# Shaping a helical minibinder to the surface of GlcG

The target is the GlcG protein, and its partner here is a helical minibinder of 64 residues.

Target sequence: MQTKAILSQADVIQVLDAAQQEADSNGWAVTVAVTDDGGHLLALRRLDGAAPFSADVATHKARSAALGRKETQVFEEMINGGRTAFVTAPLQGLLSGGVPITLDGYVIGAIGISGVKPDQDVQVAKAGVAAITG

Starting binder sequence: SEFTLESLQAVLDAAEEAYDNGEPDKFEQIVADKFPGEEPVQFYALAKIFDEFPDKYQEYVKSQ

Predicted complex (target, then binder):
């Protein structure tokens, strides 16, 4: 039997607030999604101006980062490199902007960002993660 | 049609033309027409359009 941390609702709020602050300071309209380590949604915050579709995309990015245990940029790079059959894998959101939340070597949740360029999505995601992991 | 890097680029090119013509409301239709019945592929392609043209799409959303 092994143990790992579980995100509290307070942790999730800190992640959301930090991600929003990073997006707001750059004038970026995004959706922020946070999941547990099983890829189930804990919270969603769609900022004003973020497209409705970005809610679905951010949620799927977070899920794919949690279950895949990698930044979703890795999966997008595989597809861009020619592994296009991977697009129909049973995970959607294989696009940059999903980042695992890792503590003491365990993935304990994930964040997903959608609404701006891929590298900007990742920047926002990492600002959110840093709020609770240092 | 089959999802390839070429068919994805064709969708991105069609999306850019639709936006330049003032018709970004056609993005979903462009994707659905290219990849009929292939929902995971349609989702991926539509997300790539938004990654490519996020400023243009945000302007469209604000104008609605």
């Amino acid at each position: 039997m092994q143990t790992k941390a579980i995100l509290s609702q307070a942790d999730v709020i800190q992640v959301l607030d930090a991600a929003q602050q990073e997006a707001d300071s750059n004038g970026w309209a995004v959706t922020v999604a946070v999941t547990d380590d099983g890829g189930h949604l804990l919270a969603l915050r769609r900022l004003d101006g973020a497209a409705p579709f970005s809610a679905d995309v951010a949620t799927h990015k977070a899920r794919s980062a949690a279950l895949g245990r990698k930044e979703t940029q890795v999966f997008e790079e595989m597809i861009n490199g020619g592994r296009t059959a991977f697009v129909t894998a049973p995970l959607q959101g294989l696009l940059s902007g999903g980042v695992p939340i890792t503590l003491d070597g365990y993935v304990i949740g994930a964040i997903g960002i959608s609404g701006v360029k891929p590298d900007q999505d990742v920047q926002v995601a990492k600002a959110g993660v840093a709020a609770i992991t240092g | 049609s089959e999802f390839t890097l070429e068919s994805l680029q064709a969708v991105l090119d069609a999306a850019e033309e639709a936006y330049d013509n003032g018709e970004p409301d056609k993005f979903e239709q462009i994707v659905a027409d290219k990849f009929p019945g292939e929902e995971p592929v349609q989702f991926y392609a539509l997300a790539k359009i938004f990654d490519e043209f996020p400023d243009k799409y945000q302007e469209y959303v604000k104008s609605q």

The site on GlcG combines helices, loops and a short piece of strand. Phe53, Val57, Ile79, Val87 and Leu95 offer nonpolar surface, Lys61, Glu76 and Asp121 carry charges, and the loop from Gly115 to Lys117 presents backbone groups for hydrogen bonding. The starting binder meets this site mainly with its third helix, helped by residues near its N-terminus.

All structures and binding changes described here come from computational prediction, not from measurement. Each trial makes one change to the best design so far and is compared with that design.

## 1. Proline to glycine at position 54

The change p.Pro54Gly, in the binder's third helix, increases predicted affinity. Proline rests against target Val116 and Lys117, whereas glycine only grazes Gly115, so any benefit seems to arise elsewhere. Binder Asp51 gains a salt bridge to target Lys61 and moves away from the like charge of Glu76, giving up its contact with Pro118. Binder Tyr44 and Phe50 reach target Leu94 and Ala51, respectively, although binder Gln58 loses a hydrogen bond to the Gly115 backbone.

Removing the rigid ring probably lets the helix settle into a better electrostatic fit. This variant becomes the best design so far.

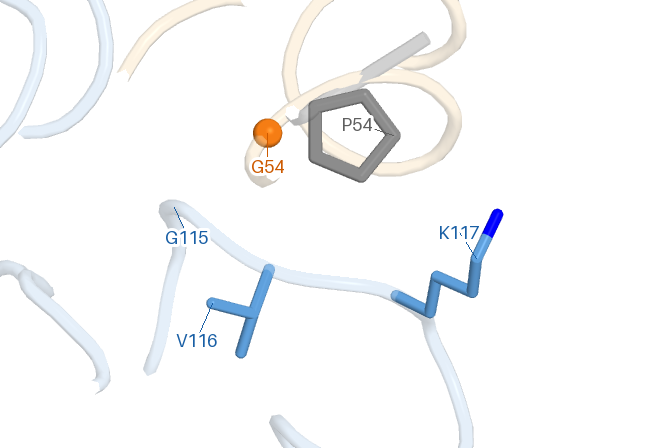
The change p.Pro54Gly beside target Gly115, Val116 and Lys117, with the old side chain in gray, the new one in orange and target residues in blue. Here and below, any dashes link polar atoms that lie close in one sampled model; the discussion ignores those that don't recur across predictions.

## 2. Alanine to glycine at position 47

With p.Ala47Gly, predicted affinity stays about the same. The alanine methyl group, midway along the third helix, lies against target Val57; glycine merely brushes Phe53, Val57 and Leu95. Binder Asp51 picks up contact with target Ser114, and binder Glu52 with Pro118, which may offset the missing methyl. Alanine is kept.

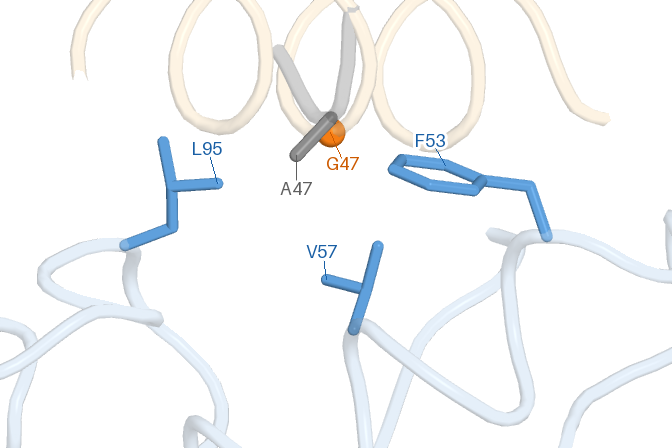
The change p.Ala47Gly near target Phe53, Val57 and Leu95.

## 3. Lysine to asparagine at position 48

Predicted affinity decreases sharply with p.Lys48Asn. Lysine in this third-helix position does two jobs, forming a salt bridge with target Glu76 and packing against Leu95. Asparagine is neutral and much shorter, so it is unlikely to do either. The variant cannot be placed reliably on the target, which leaves this explanation an inference from the original contacts. Lys48 stays.

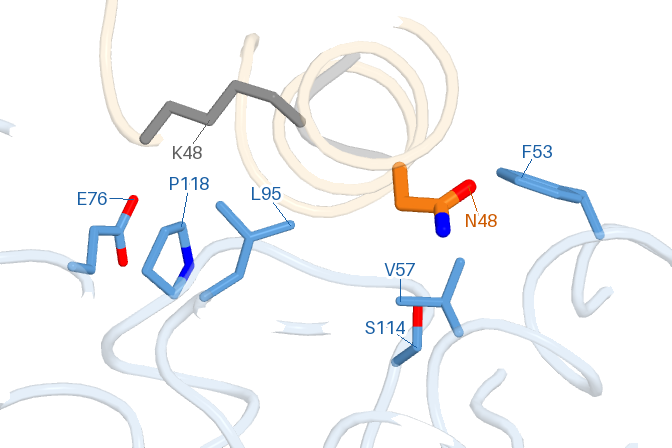
The change p.Lys48Asn laid onto the earlier design's pose, with target Glu76, Leu95 and neighbouring residues.

## 4. Glycine to isoleucine at position 54

The change p.Gly54Ile brings a large decrease in predicted affinity. Glycine sits lightly against target Gly115, and no dependable binding arrangement emerges for isoleucine. Since glycine also outperforms proline here, a reasonable reading is that the helix needs to approach the target loop closely and a branched side chain obstructs it. Glycine is retained.

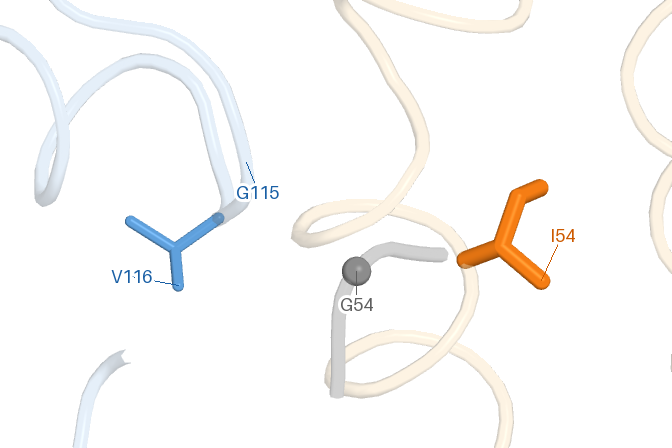
The change p.Gly54Ile superimposed on the earlier design's pose, beside target Gly115 and Val116.

## 5. Tyrosine to isoleucine at position 57

Predicted affinity decreases with p.Tyr57Ile. The tyrosine ring, late in the third helix, lies against target Ala51, which the shorter isoleucine hardly reaches. Binder Asp51 also loses its hydrogen bond to the backbone of target Gly115. A broad, flat ring probably covers this stretch of small target residues better than a compact branched group does. The design keeps Tyr57.

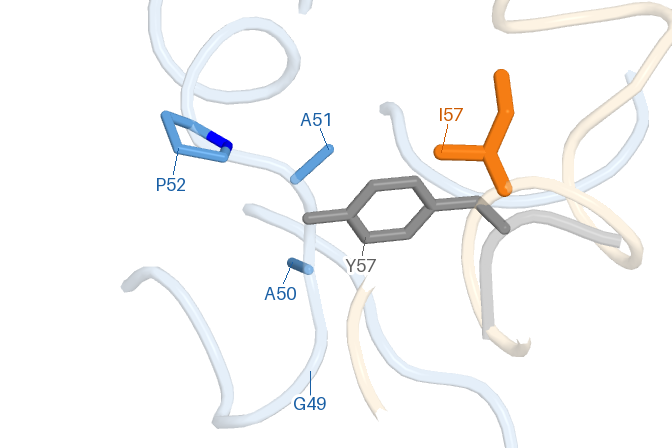
The change p.Tyr57Ile next to target Gly49, Ala50, Ala51 and Pro52.

## 6. Leucine to alanine at position 5

The change p.Leu5Ala leaves predicted affinity essentially unchanged. Leucine, in the first helix, touches target Asn80 and Thr84, while alanine makes no lasting contact. Binder Phe3 now reaches target Ile79, and binder Asp51 reaches Ser114. Either the leucine's contact with these polar residues is worth little, or the new contacts compensate. Leucine remains.

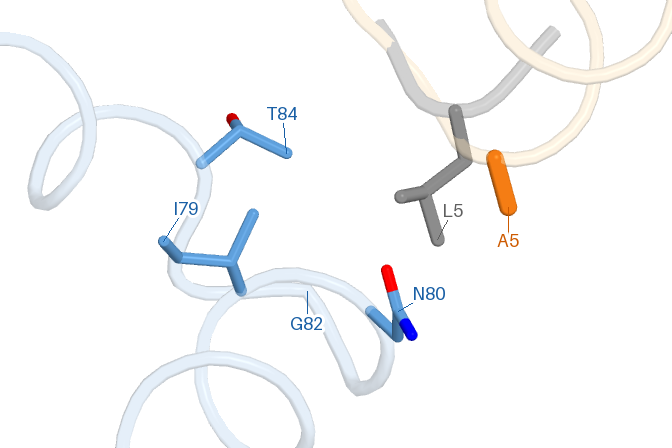
The change p.Leu5Ala near target Ile79, Asn80 and Thr84.

## 7. Phenylalanine to aspartate at position 43

With p.Phe43Asp, predicted affinity decreases steeply. The phenylalanine ring extends from the third helix to meet target Phe53, Asp56, Val57, His60 and Gln92; aspartate holds none of them steadily. Binder Ala47 loses target Val57, binder Phe50 loses Ala51, and binder Asp51 loses its hydrogen bond to the Gly115 backbone. A new hydrogen bond from binder Tyr44 to the backbone of target Leu94 does not make up for this.

Losing the ring probably loosens the whole helix, and a negative charge near target Asp56 may add to the cost. The change is discarded.

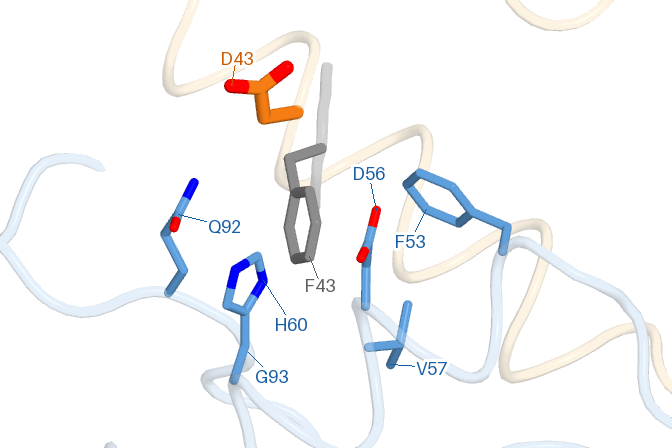
The change p.Phe43Asp among target Phe53, Asp56, Val57, His60 and Gln92.

## 8. Glutamate to isoleucine at position 52

A decrease in predicted affinity follows p.Glu52Ile. Glutamate, in the third helix, hydrogen-bonds to target Lys117 through its backbone, whereas isoleucine has no persistent contact. Neighbouring binder Asp51 loses its hydrogen bonds to the backbones of target Gly115 and Lys117, and binder Tyr44 leaves Leu94.

Isoleucine has the same backbone groups as glutamate, so the effect is probably indirect: branching close to the main chain may shift this segment out of alignment with the target loop. Glu52 is kept.

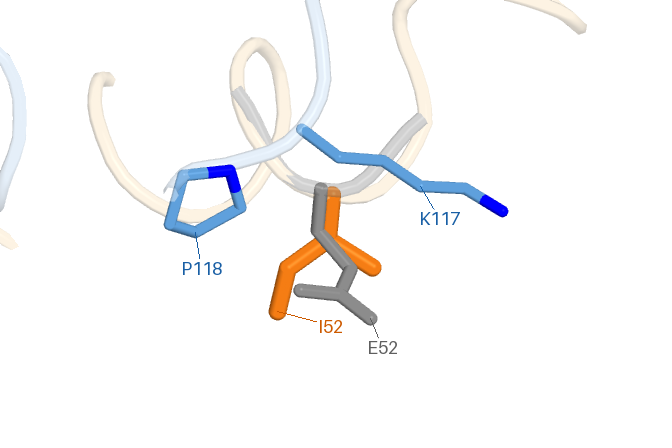
The change p.Glu52Ile beside target Lys117 and Pro118.

## 9. Alanine to glutamine at position 47

The change p.Ala47Gln decreases predicted affinity greatly. Alanine's contact with target Val57 gives way to a hydrogen bond from glutamine to the Gly93 backbone. Binder Phe3, Tyr44 and Asp51 also gain contacts, with target Ile79, the Leu94 backbone and Val57, respectively. However, binder Phe43 comes away from target Phe53 and Val57, and binder Leu5 from Thr84.

The longer side chain appears to reposition the helix, so that new hydrogen bonds come at the expense of more valuable aromatic packing. Alanine stays.

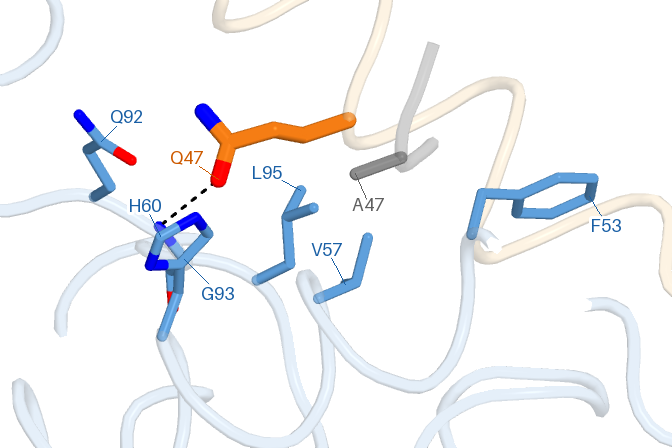
The change p.Ala47Gln with target Phe53, Val57, Gly93 and Leu95.

## 10. Proline to leucine at position 40

Predicted affinity holds roughly level with p.Pro40Leu. Proline, early in the third helix, only skims target Val87, Thr88 and Gln92, while leucine sits firmly against Thr88 and Gln92. The added contact is with polar residues and may bury too little nonpolar surface to matter. Proline is retained.

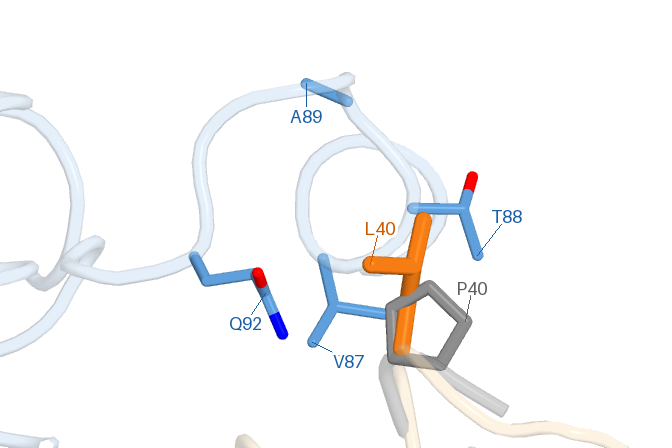
The change p.Pro40Leu near target Val87, Thr88 and Gln92.

## 11. Phenylalanine to leucine at position 43

The change p.Phe43Leu causes a large decrease in predicted affinity. The ring's contacts, from target Phe53 and Val57 across to His60 and Gln92, have no clear replacement, because the variant finds no well-defined position on the target. Leucine is nonpolar too, which suggests that this spot needs the size and flat shape of phenylalanine as well as its hydrophobicity. Phe43 remains.

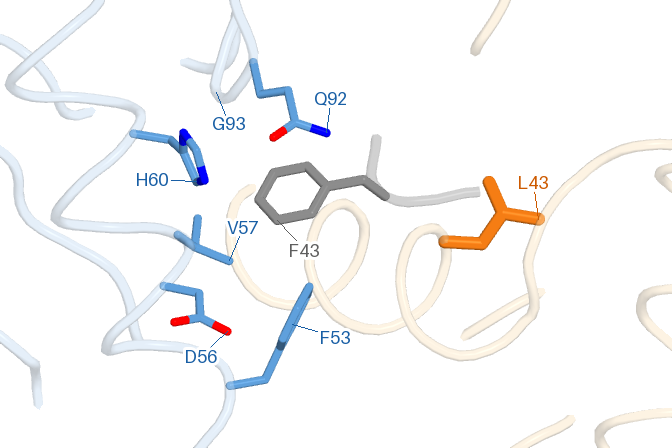
The change p.Phe43Leu laid onto the earlier design's pose, among target Phe53, Asp56, Val57, His60 and Gln92.

## 12. Alanine to arginine at position 47

Predicted affinity decreases drastically with p.Ala47Arg. Alanine fits against target Val57, but with arginine the placement of the binder is uncertain. A long, charged side chain is probably hard to accommodate beside target Phe53, Val57 and Leu95, in keeping with the result for glutamine. The change is not adopted.

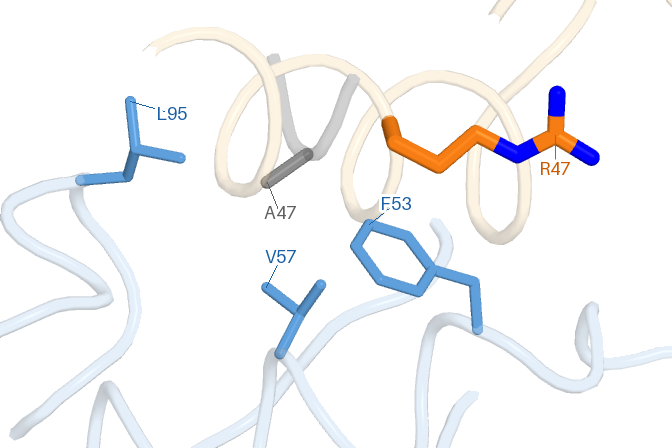
The change p.Ala47Arg superimposed on the earlier design's pose, near target Phe53, Val57 and Leu95.

## 13. Alanine to leucine at position 47

With p.Ala47Leu, predicted affinity decreases. Leucine meets target His60 instead of Val57, which binder Asp51 now touches. As with glutamine, binder Phe43 loses target Phe53 and Val57, and binder Leu5 loses Thr84.

Glycine is tolerated here while polar, charged and nonpolar larger residues all cost something, so size is the likely constraint. Leucine's nonpolar character may explain its milder penalty. Ala47 is kept.

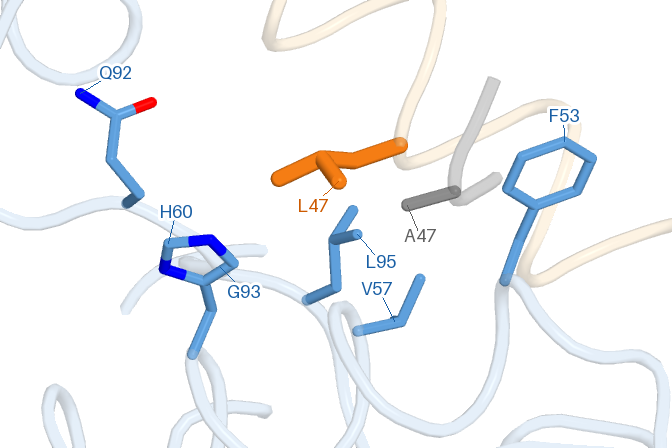
The change p.Ala47Leu with target Phe53, Val57, His60 and Leu95.

## 14. Phenylalanine to tyrosine at position 50

With p.Phe50Tyr, predicted affinity increases. Both rings lie against target Ala51 and Phe53 from the third helix, and the added hydroxyl shows no hydrogen bond to the target. Binder Ala47 gains contact with target Leu95 and binder Asp51 with Ser114, while binder Tyr44 loses Leu94. A small shift of the helix may be responsible, but the contacts offer no firm explanation. The variant, carrying Gly54 and Tyr50, becomes the best design so far.

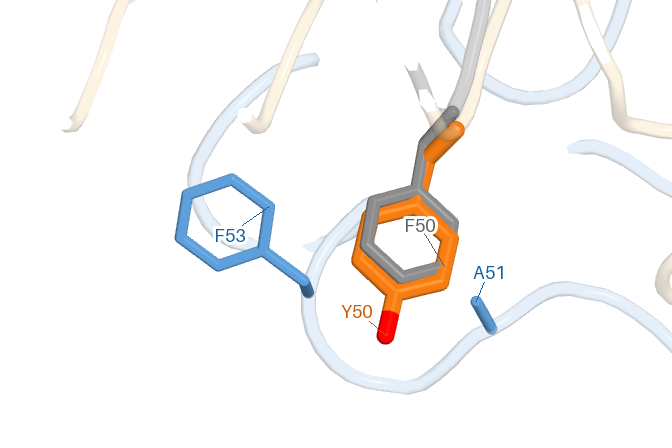
The change p.Phe50Tyr against target Ala51 and Phe53.

## 15. Phenylalanine to asparagine at position 43

The change p.Phe43Asn decreases predicted affinity. In place of the ring's broad packing, asparagine makes only glancing contact with target Phe53 and Gln92. Binder Val41 also loses target Val87, and binder Ala47 loses Leu95.

The penalty is smaller than for aspartate or leucine, though those were tried before Tyr50 was present. All three results suggest that a smaller, nonaromatic side chain cannot stand in for this ring. Phenylalanine stays.

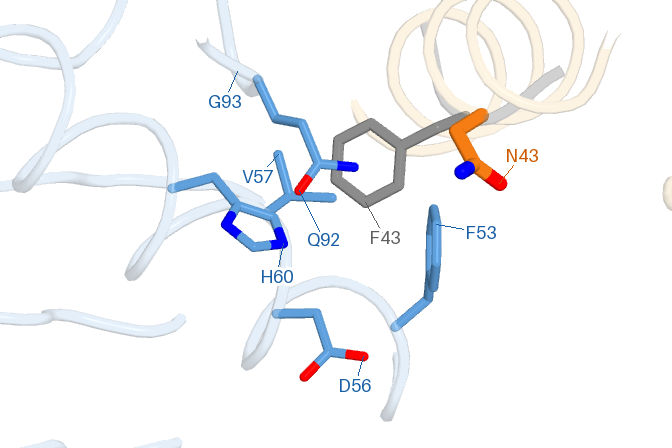
The change p.Phe43Asn among target Phe53, Asp56, Val57, His60 and Gln92.

## 16. Phenylalanine to leucine at position 27

An increase in predicted affinity accompanies p.Phe27Leu. This position lies in the binder's second helix, and neither residue makes steady contact with the target. The interface contacts do not explain the gain, although altered packing within the binder is one possibility. Leu27 joins Gly54 and Tyr50 in the best design so far.

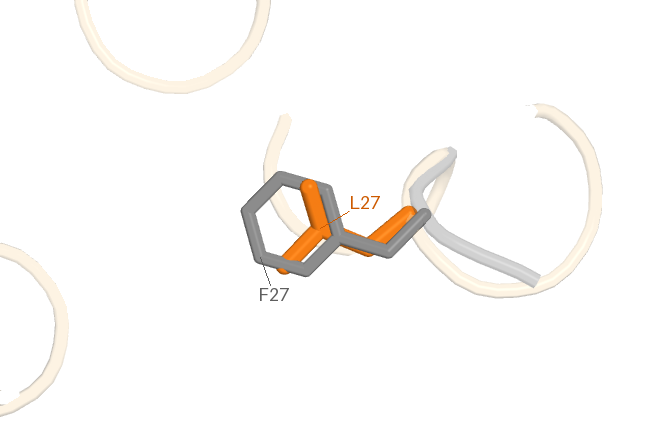
The change p.Phe27Leu, with no target residue close enough to be drawn.

## 17. Tyrosine to phenylalanine at position 50

The change p.Tyr50Phe makes no appreciable difference to predicted affinity. Either ring packs against target Ala51 and Phe53. Because this reversal costs little with Leu27 present, the earlier advantage of tyrosine may depend on the rest of the sequence or partly reflect variation in the predictions. The shared ring seems more important than the hydroxyl. Tyr50 is retained.

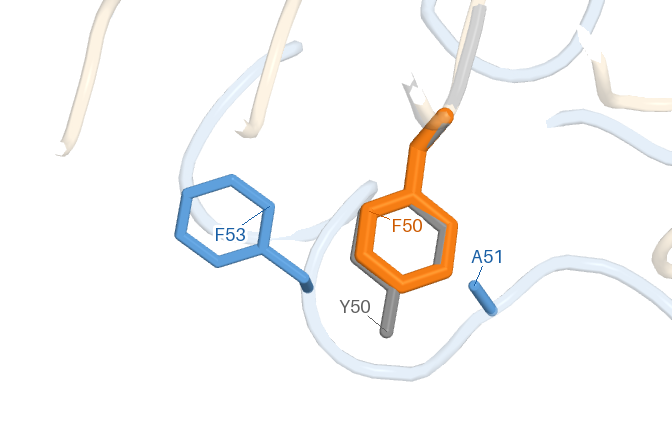
The change p.Tyr50Phe against target Ala51 and Phe53.

## The resulting design

The best design overall is that of trial 16, which combines p.Phe27Leu, p.Phe50Tyr and p.Pro54Gly. Its predicted affinity is much higher than that of the starting binder, and its interface is modelled with confidence.

Final binder sequence: SEFTLESLQAVLDAAEEAYDNGEPDKLEQIVADKFPGEEPVQFYALAKIYDEFGDKYQEYVKSQ

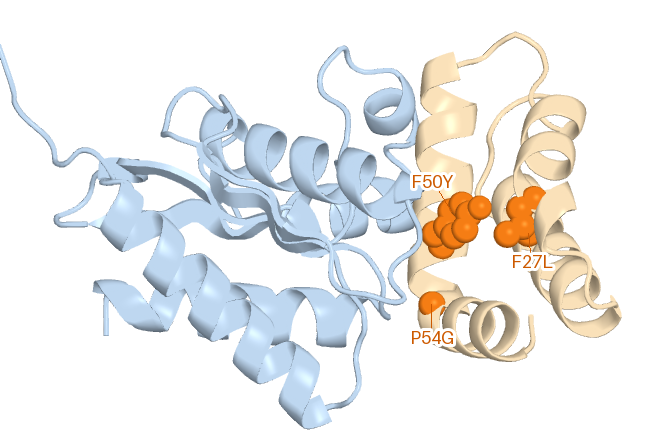
The whole final complex, with the target in pale blue, the binder in pale orange and the side chains that differ from the start as orange spheres.

## What GlcG wants from a binder

The predictions favor a helix that lies close to the target and presents aromatic rings to it. Binder position 43 calls for phenylalanine, set against target Phe53, Val57 and His60. Position 50 accepts tyrosine or phenylalanine against target Ala51 and Phe53, and position 57 prefers tyrosine to isoleucine over target Gly49 to Ala51. Binder Tyr44 covers target Ile79, Val87 and Leu95, though no trial tests it. Small residues preserve the close approach: alanine or glycine at binder position 47, and glycine at 54.

Polar interactions complete the modelled fit. Binder Lys48 pairs with target Glu76 while packing on Leu95, and binder Glu52 offers its backbone to target Lys117. Binder Asp51, also untested, pairs with target Lys61 and hydrogen-bonds to Ser114 and the backbones of Gly115 and Lys117, despite the nearby like charge of Asp121. Binder positions 5 and 40 tolerate the changes tried, and leucine is favored at 27 for reasons the interface does not reveal.

The predictions argue against bulk at binder positions 47 and 54, a short neutral residue at 48, isoleucine at 52, and loss of the ring at 43 or 57. They also disfavor new contacts gained by pulling binder Phe43 away from target Phe53 and Val57.